Mutational analysis of a nanobody designed against a Beutenbergiaceae nucleotidyltransferase domain-containing protein

Target sequence, possibly a single domain of the protein: MEGDLLRIGRHRATLAEVEETFVYRAPFVHERKVLWEAFSVYRSLIGRYLPSVRYWINGGFATHKAWAPPDDIDVCVIAPPADYEAAGPVLFDLFTDTGPPRVQPMSGLVDAFPMPGGLKEDGAYWYDLWSQVRGADGNRDYSRSKGFLEVMPDEHQ

Starting nanobody sequence: QVKLEESGGGLVQAGRSLRLSCAASEHNISTLNVGWFRQAPGKERESVAVIKWLIGYTSYADSVKGRFTISRDNAKKTLYLQMNSLKPEDTAVYYCAARDPASSEFDSWGQGTQVTVSS

Folding the sequences together gives this model.
């Protein structure tokens, strides 16, 4: 961490490492634990339909900001396009609709967007998008960038 | 920015069908929400149909439900609008548009294609 932000780049971490760093070692542990539990249930739902799924985590959850708790956990749900096609309509309620009105999975606790599967070319697009810091006017602040988390498999499964 | 180009518009008799196409010039269209909008003379532009490309979710304006079908072809990077049972009130310029799924605003637009439905 540099201040309350991750340094620019893709930071690889296991689920256990993310939980330790961004729940137990972060401000607002109680609120963050609720988000983490919602994400755990979310992963179980997604895993039924997207067997090779990977996750990137961003947003206020992936910071140590101390002035307010994060409202949700922002995730990118990465799977091959063929897996998305095979899953079909069962996924429709499992992703954020920016609306209006804005509707998010898990009663608003998870902010989730789909991404086509794990290829380096696709990753470059999402890397740039998720490295952005936005100013008060909602536009990208090109003078600052931040990192995000890539969730890695546990070694013992 | 995605570059979008519509085609397939024209003059058609009421009750007939047309199929609009929208070609995307970039490989990232599969990460986007894309759709068709229309604007009749003297009216505000309105949403017609939208598809969330990767998951396949579609939505339609009430005025076109059951008559229009949005679809896409992943291999061709092409969006389609099948318009059946056309009515004179469907007369408009039709635009294809795209937005980032995280954005609430469509910010990439085609030039538009005219559809005119005669009685």
């Amino acid at each position: 961490m540099e201040g309350d932000l991750l340094r620019i780049g893709r930071h690889r971490a296991t689920l256990a490492e993310v939980e330790e760093t961004f729940v137990y070692r972060a401000p607002f542990v109680h609120e963050r634990k609720v988000l983490w539990e919602a994400f755990s249930v979310y992963r179980s739902l997604i895993g039924r339909y997207l067997p090779s799924v990977r996750y990137w985590i961003n947003g206020g959850f992936a910071t140590h900001k101390a002035w307010a708790p994060p409202d949700d956990i922002d995730v990118c749900v990465i799977a091959p396009p063929a897996d998305y096609e095979a899953a079909g309509p069962v996924l429709f309620d499992l992703f954020t609709d920016t609306g209006p009105p804005r509707v998010q999975p898990m009663s608003g606790l998870v902010d989730a967007f789909p991404m086509p599967g794990g290829l380096k070319e696709d990753g470059a697009y999402w890397y740039d998008l998720w490295s952005q810091v936005r100013g008060a006017d909602g536009n990208r602040d090109y003078s600052r960038s931040k990192g995000f988390l890539e969730v890695m498999p546990d070694e013992h499964q | 920015q995605v570059k979008l180009e519509e085609s397939g518009g024209g003059l058609v008799q009421a009750g007939r069908s047309l199929r609009l196409s929208c070609a995307a010039s970039e490989h990232n269209i599969s990460t986007l929400n894309v759709g068709w909008f229309r604007q009749a003379p003297g009216k505000e532009r309105e949403s017609v149909a939208v598809i969330k490309w990767l998951i396949g979710y579609t939505s339609y304006a009430d005025s076109v439900k059951g008559r229009f079908t949005i679809s896409r072809d992943n291999a061709k990077k092409t969006l389609y609008l099948q318009m059946n049972s056309l009515k004179p009130e469907d007369t408009a310029v039709y635009y294809c548009a795209a937005r980032d799924p995280a954005s609430s605003e469509f910010d990439s637009w085609g030039q538009g294609t005219q559809v005119t439905v005669s009685s």

The site comprised the target's helical residues Tyr84, Pro89, Leu91 and Phe92, a second helical stretch from Glu121 to Leu129, strand residues Phe113, Pro114 and Pro116, and a loop containing Asp97, Thr98 and Gly99. Residues are numbered sequentially along each chain, not by an antibody scheme. All structures and binding outcomes described here were computed, and none was measured.

In the starting design, the nanobody's CDR1 touched target Pro116 through Thr31. In CDR2, Leu54, Ile55 and Tyr57 covered a hydrophobic surface around target Tyr84, Phe92 and Pro114, while Lys52 formed a salt bridge with target Asp97. CDR3 reached target Thr98, Phe113 and Tyr125. Each variant was made from, and compared with, the best design so far, called the parent. All mutations were in the nanobody.

1. D100P, in CDR3, ranked better and was carried forward. The aspartate had hydrogen-bonded to target Tyr125, whereas proline rested against it. Nanobody Pro101 and Ala102 left target Phe113 for Tyr125 and Trp126, with the Ala102 backbone now hydrogen-bonding to Tyr125. The benefit may have come from this resettling of the loop against the aromatic side of the helix.

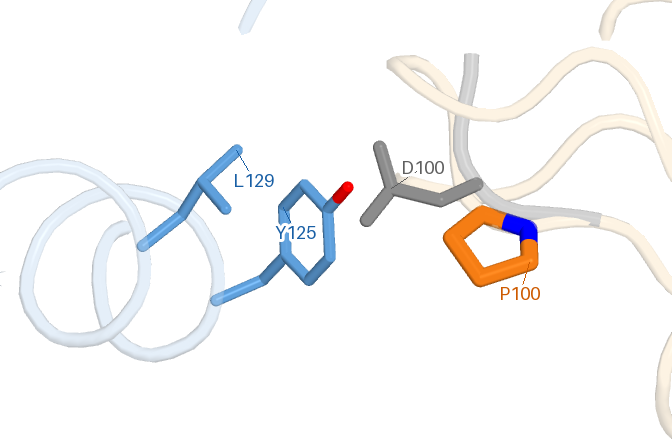
D100P beside target Tyr125 and Leu129, with the old side chain gray, the new one orange and target residues blue. Dashes in these pictures mark polar contacts in a single prediction; the description keeps to bonds found in a majority of the models.

2. S103G, also in CDR3, left the ranking about the same, and the parent was retained. Serine had made a backbone hydrogen bond to target Thr98, while glycine only grazed Thr98 and Tyr125. Neither that bond nor the serine side chain seemed essential in this parent.

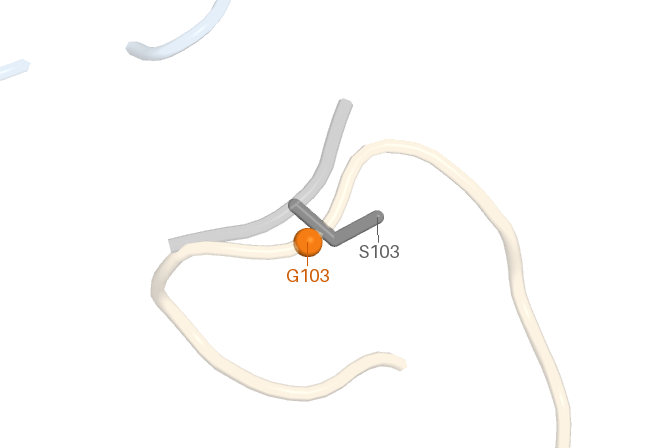
S103G, with no target residue near enough to be drawn.

3. Combining K52E in CDR2 with P101T and S104T in CDR3 gave a far worse ranking, and the complex could not be modelled reliably. In the parent, Lys52 had paired with target Asp97, Pro101 had lain against target Tyr125 and Trp126, and Ser104 had been peripheral. Placing glutamate opposite an aspartate plausibly caused repulsion, although no mutation was isolated.

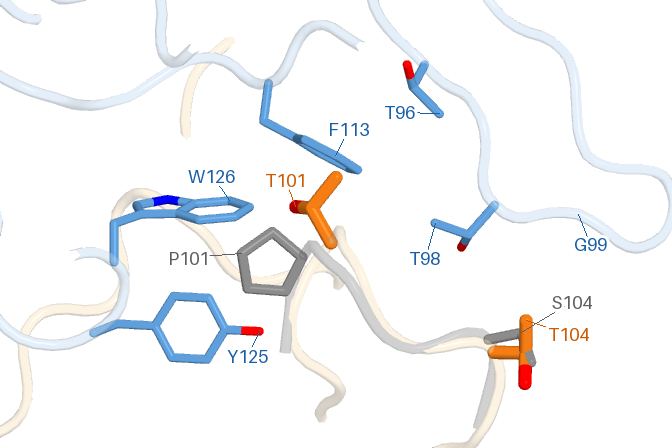
P101T and S104T laid onto the parent's pose, near target Thr98, Gly99, Phe113, Tyr125 and Trp126.

4. The CDR3 pair P101L and S104Y was predicted to diminish binding. Leucine kept proline's contact with target Trp126 but exchanged Tyr125 for Phe113 and Pro114. Tyrosine, reaching further than serine, met target Thr98 and hydrogen-bonded to target Arg102. However, nanobody Ala102 lost its backbone bond to Tyr125, suggesting that the new contacts did not compensate for a disturbed loop.

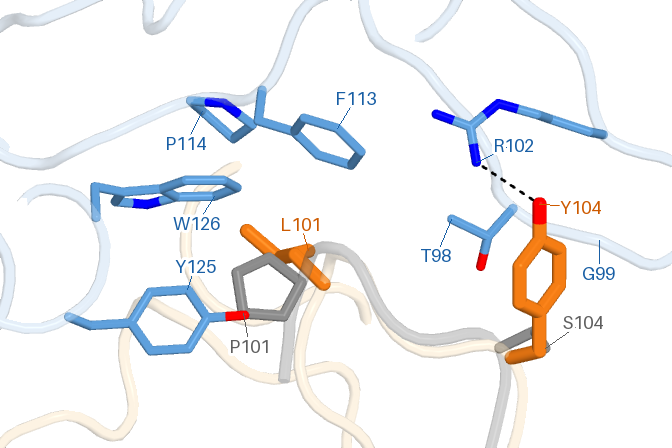
P101L and S104Y among target Thr98, Arg102, Phe113, Pro114, Tyr125 and Trp126.

5. With N28F and T31S in CDR1, the variant ranked better and became the parent. Phenylalanine gave up asparagine's hydrogen bond to the backbone of target Glu121 and made little contact. Where threonine had leaned on target Tyr125, serine hydrogen-bonded to target Asp122, through both side chain and backbone, and to the Pro114 backbone. Nanobody Ile29 also settled against target Glu121, Asp122 and Tyr125. A small hydroxyl suits a carboxylate, but the gain belonged to the pair.

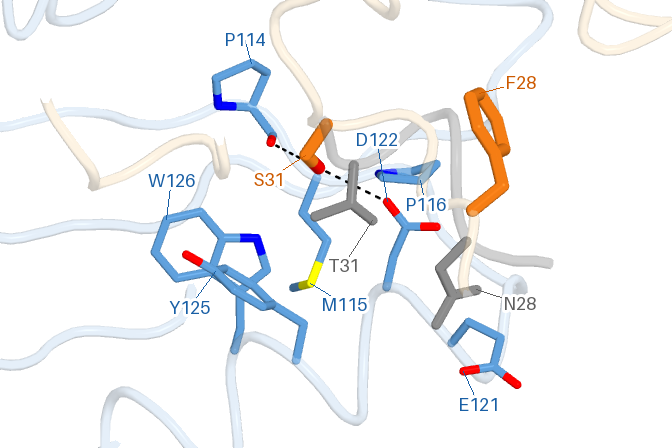
T31S and N28F near target Pro114, Glu121, Asp122 and Tyr125.

6. I29S in CDR1, together with Y57S in CDR2, ranked worse. Ser29 replaced isoleucine's packing against target Glu121, Asp122 and Tyr125 with a hydrogen bond to Asp122. Ser57 still reached target Phe92, as tyrosine had, while nanobody Ser31 lost its bond to target Pro114. Both mutations removed nonpolar surface, which the new bond probably could not make up for.

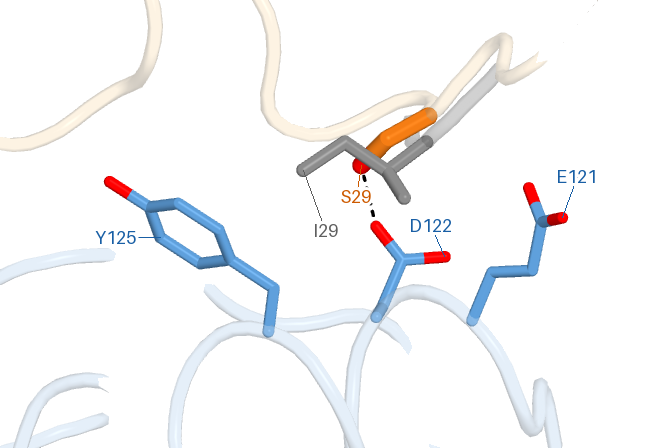
I29S beside target Glu121, Asp122 and Tyr125.

7. I29L in CDR1, with P100E and S103D in CDR3, was predicted to boost binding, and all three were carried forward. Each kept its predecessor's target partners: Leu29 lay against Glu121, Asp122 and Tyr125, Glu100 against Tyr125, and the Asp103 backbone bonded to Thr98. The differences arose mainly in CDR2, where Lys52 gained target Phe92, Tyr57 gained target Pro89, and Ile55 traded target Tyr84 for Leu91. The local contacts did not reveal which mutation helped.

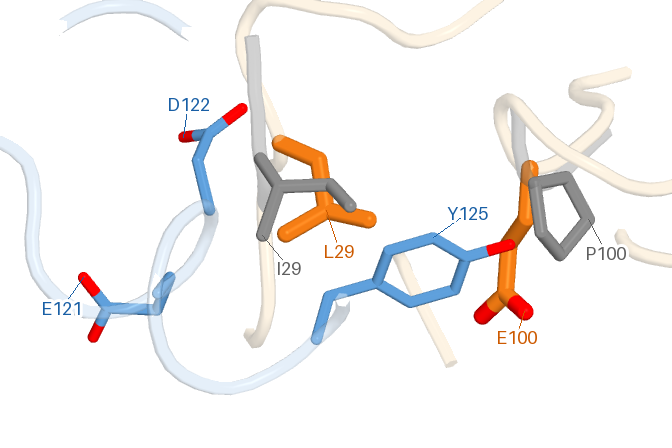
I29L and P100E beside target Glu121, Asp122 and Tyr125.

8. On its own, S31H in CDR1 ranked far worse. Histidine preserved serine's hydrogen bonds to target Asp122 and added packing against Asp122 and Tyr125. Yet CDR2 lost the contacts of Lys52 with target Phe92, Ile55 with Leu91 and Tyr57 with Pro89. The larger ring may have shifted the whole nanobody, a cost not apparent at the mutated position.

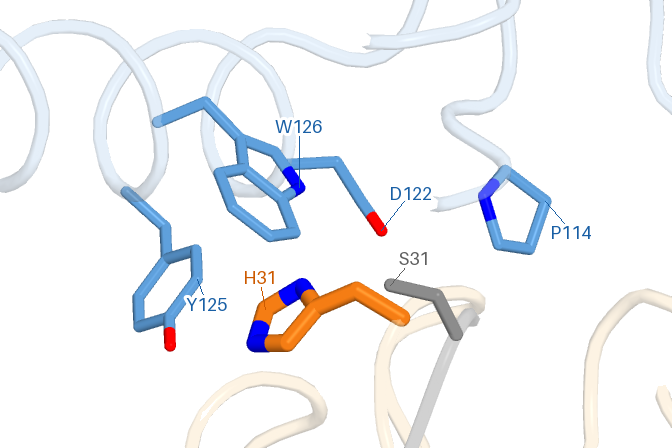
S31H among target Pro114, Asp122, Tyr125 and Trp126.

9. A large fall in predicted binding followed L54A and I55L in CDR2. Leu54 had spanned target Tyr84, Pro114 and Pro116, of which alanine reached only Pro116. Leu55 abandoned isoleucine's partners, target Leu91 and Phe92, for Tyr84, Phe95 and Pro114, and nanobody Tyr57 lost target Pro89. The smaller pair probably covered this hydrophobic surface less completely.

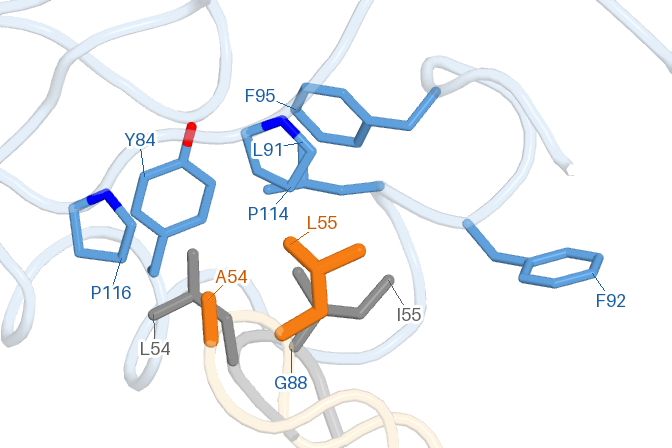
I55L and L54A against target Tyr84, Leu91, Phe92, Phe95, Pro114 and Pro116.

10. The variant carrying G56W in CDR2 and R99T and D103Y in CDR3 ranked far worse, with no dependable placement on the target. In the parent, Gly56 had just brushed target Pro89, Arg99 had hydrogen-bonded to the backbone of target Gly99, and the Asp103 backbone to target Thr98. Crowding by the aromatic rings or loss of the arginine could each have contributed.

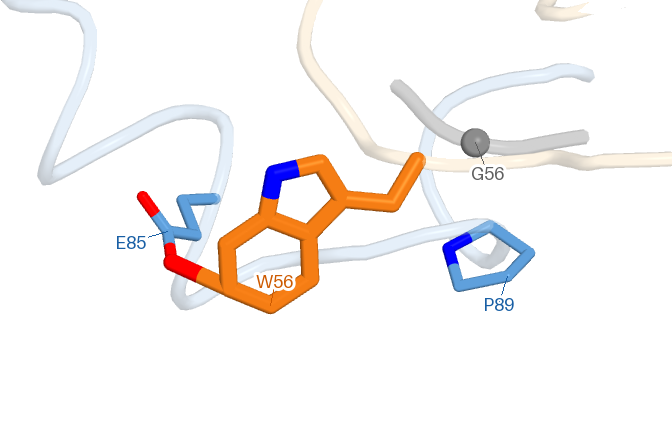
G56W near target Glu85 and Pro89.

11. F28K, in CDR1, was predicted to diminish binding. Like phenylalanine, lysine scarcely met target Glu121, and it formed no salt bridge despite the opposite charge. Nanobody Ser31 lost its backbone bond to target Asp122, and Ile55 moved from target Leu91 to Tyr84. Direct contacts did not explain the result, so the effect may have been on loop shape.

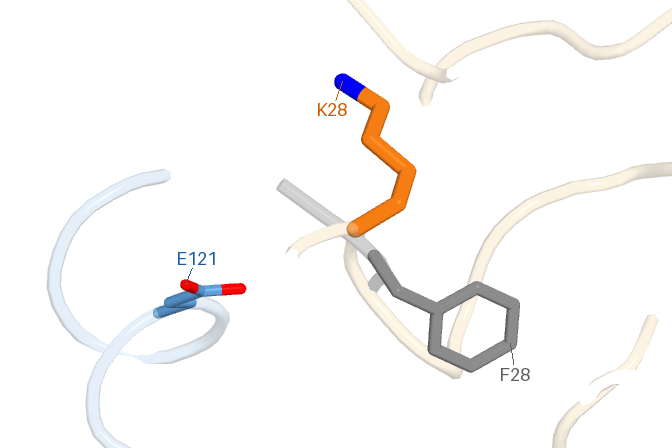
F28K near target Glu121.

12. The single CDR3 mutation A102F ranked worse. Phenylalanine retained alanine's backbone bond to target Tyr125 and its contact with Trp126, and extended to Phe113 and Leu129. Although these were chemically suitable neighbours, CDR2 lost the same contacts as in variant 8. Accommodating the ring seemed to cost more elsewhere than it gained locally.

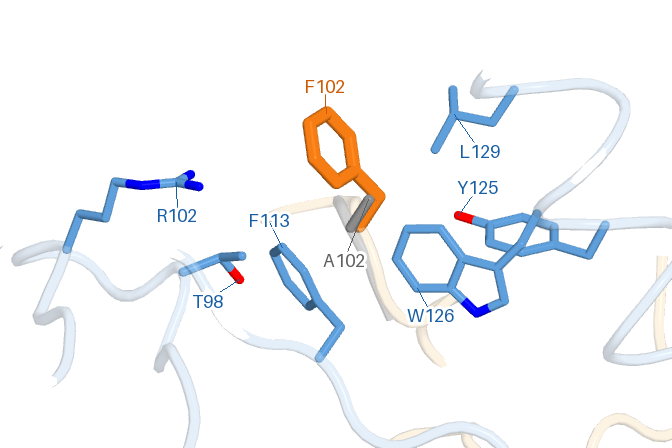
A102F among target Phe113, Tyr125, Trp126 and Leu129.

13. Predicted binding diminished with Y57L in CDR2. Tyrosine had touched both target Pro89 and Phe92, but leucine reached only Phe92. Nanobody Lys52 also lost Phe92, and Ile55 slid from target Leu91 and Phe92 to Tyr84 and Phe95. Hydrophobicity alone appeared insufficient here, and the long, flat ring probably helped to position CDR2.

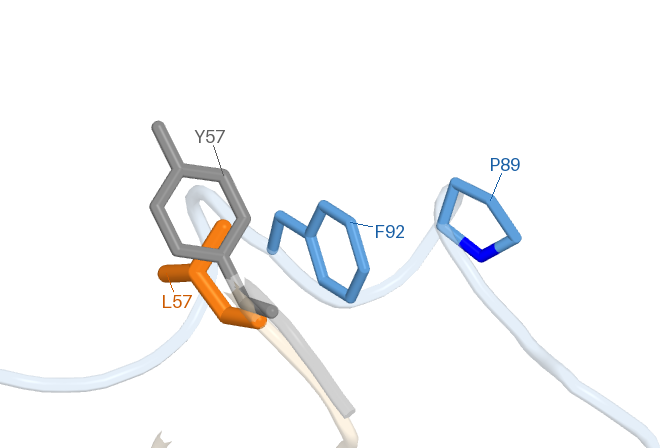
Y57L beside target Pro89 and Phe92.

14. L29A in CDR1 and D103E in CDR3 together ranked far worse, and the modelled pose became uncertain. Alanine removed most of the side chain that had lain against target Glu121, Asp122 and Tyr125, while glutamate lengthened a residue that had bonded to target Thr98 through its backbone. Lost packing at position 29 would agree with variant 6, though neither variant isolated it.

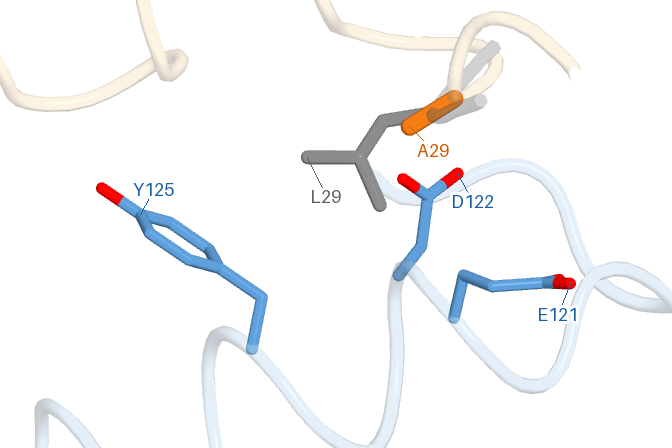
L29A beside target Glu121, Asp122 and Tyr125.

15. R99T with A102Q, both in CDR3, ranked below the parent. Threonine lost arginine's hydrogen bond to the backbone of target Gly99 and found no lasting partner. Glutamine kept alanine's contact with target Trp126 and added Phe113 and Leu129, but lacked the backbone bond to Tyr125. Either lost bond could have mattered, as could placing a polar amide among hydrophobic residues.

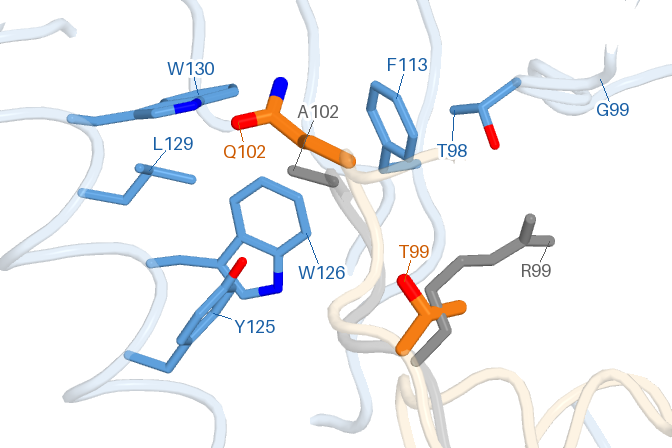
A102Q and R99T near target Gly99, Phe113, Tyr125, Trp126 and Leu129.

16. P101F alone, in CDR3, was predicted to diminish binding greatly, and no trustworthy complex emerged. Proline had fitted against target Tyr125 and Trp126. Its compact ring and constrained backbone probably both counted, consistent with the poorer variants that carried threonine or leucine here alongside other mutations.

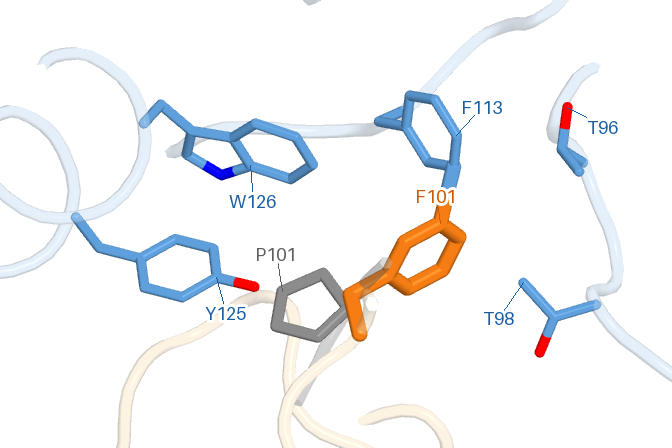
P101F near target Thr98, Phe113, Tyr125 and Trp126.

17. F28I, Y57A and E100S, one in each CDR, ranked far worse. Ile28 was as marginal to target Glu121 as phenylalanine had been, and Ser100 still touched target Tyr125. Ala57 kept target Phe92 but lost Pro89, while Lys52 lost Phe92 and Ile55 lost target Leu91. This resembled variant 13, implicating the missing tyrosine without excluding the other mutations.

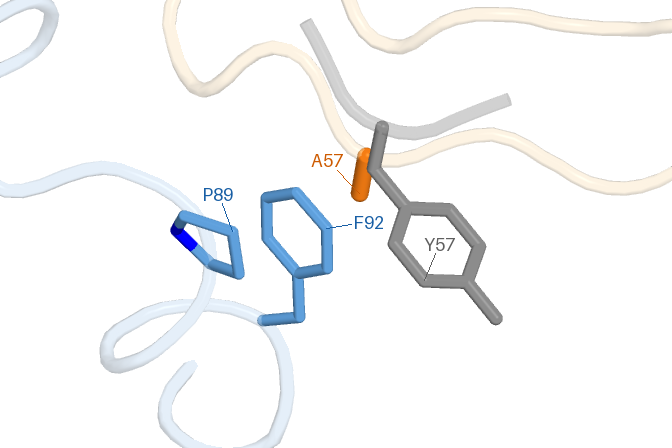
Y57A beside target Pro89 and Phe92.

The best design overall was variant 7, which differed from the start by N28F, I29L, T31S, D100E and S103D. It ranked far better than the starting nanobody, and its interface was modelled with confidence.

Final nanobody sequence: QVKLEESGGGLVQAGRSLRLSCAASEHFLSSLNVGWFRQAPGKERESVAVIKWLIGYTSYADSVKGRFTISRDNAKKTLYLQMNSLKPEDTAVYYCAAREPADSEFDSWGQGTQVTVSS

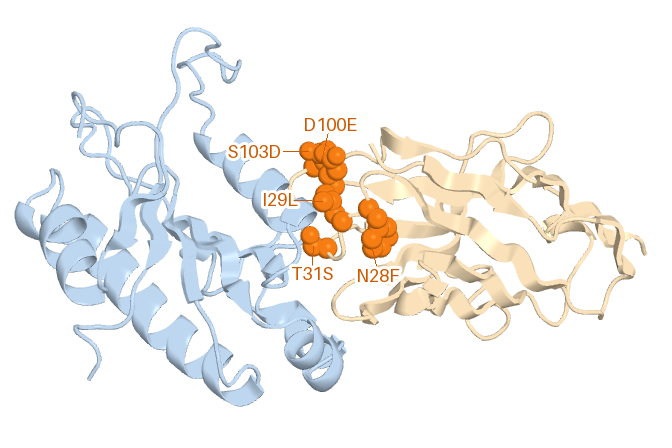
The whole final complex, with the target pale blue, the nanobody pale orange and side chains differing from the start as orange spheres.

The predictions favored a binder that engaged both helical surfaces and the loop together. In CDR1, they favored a branched hydrophobic residue at position 29 against target Glu121, Asp122 and Tyr125, and a small serine at 31 bonding to Asp122. Phenylalanine was preferred to lysine at 28, despite little direct contact. In CDR2, they favored Leu54, Ile55 and an aromatic Tyr57 over the target's Tyr84, Pro89, Leu91, Phe92, Pro114 and Pro116, with a positive Lys52 facing Asp97. In CDR3, compact Pro101 and Ala102 suited target Tyr125 and Trp126, while Arg99 and the backbone at 103 held the target's Gly99 and Thr98. Position 100 accepted either proline or glutamate against Tyr125.

The predictions disfavored bulky side chains at nanobody positions 31, 101 and 102, and replacement of Tyr57 with leucine. On the weaker evidence of combined mutations, they also argued against shrinking Leu29, Leu54 or Arg99, or reversing the charge at 52. Extra contacts at one position were not enough when the rest of the interface shifted.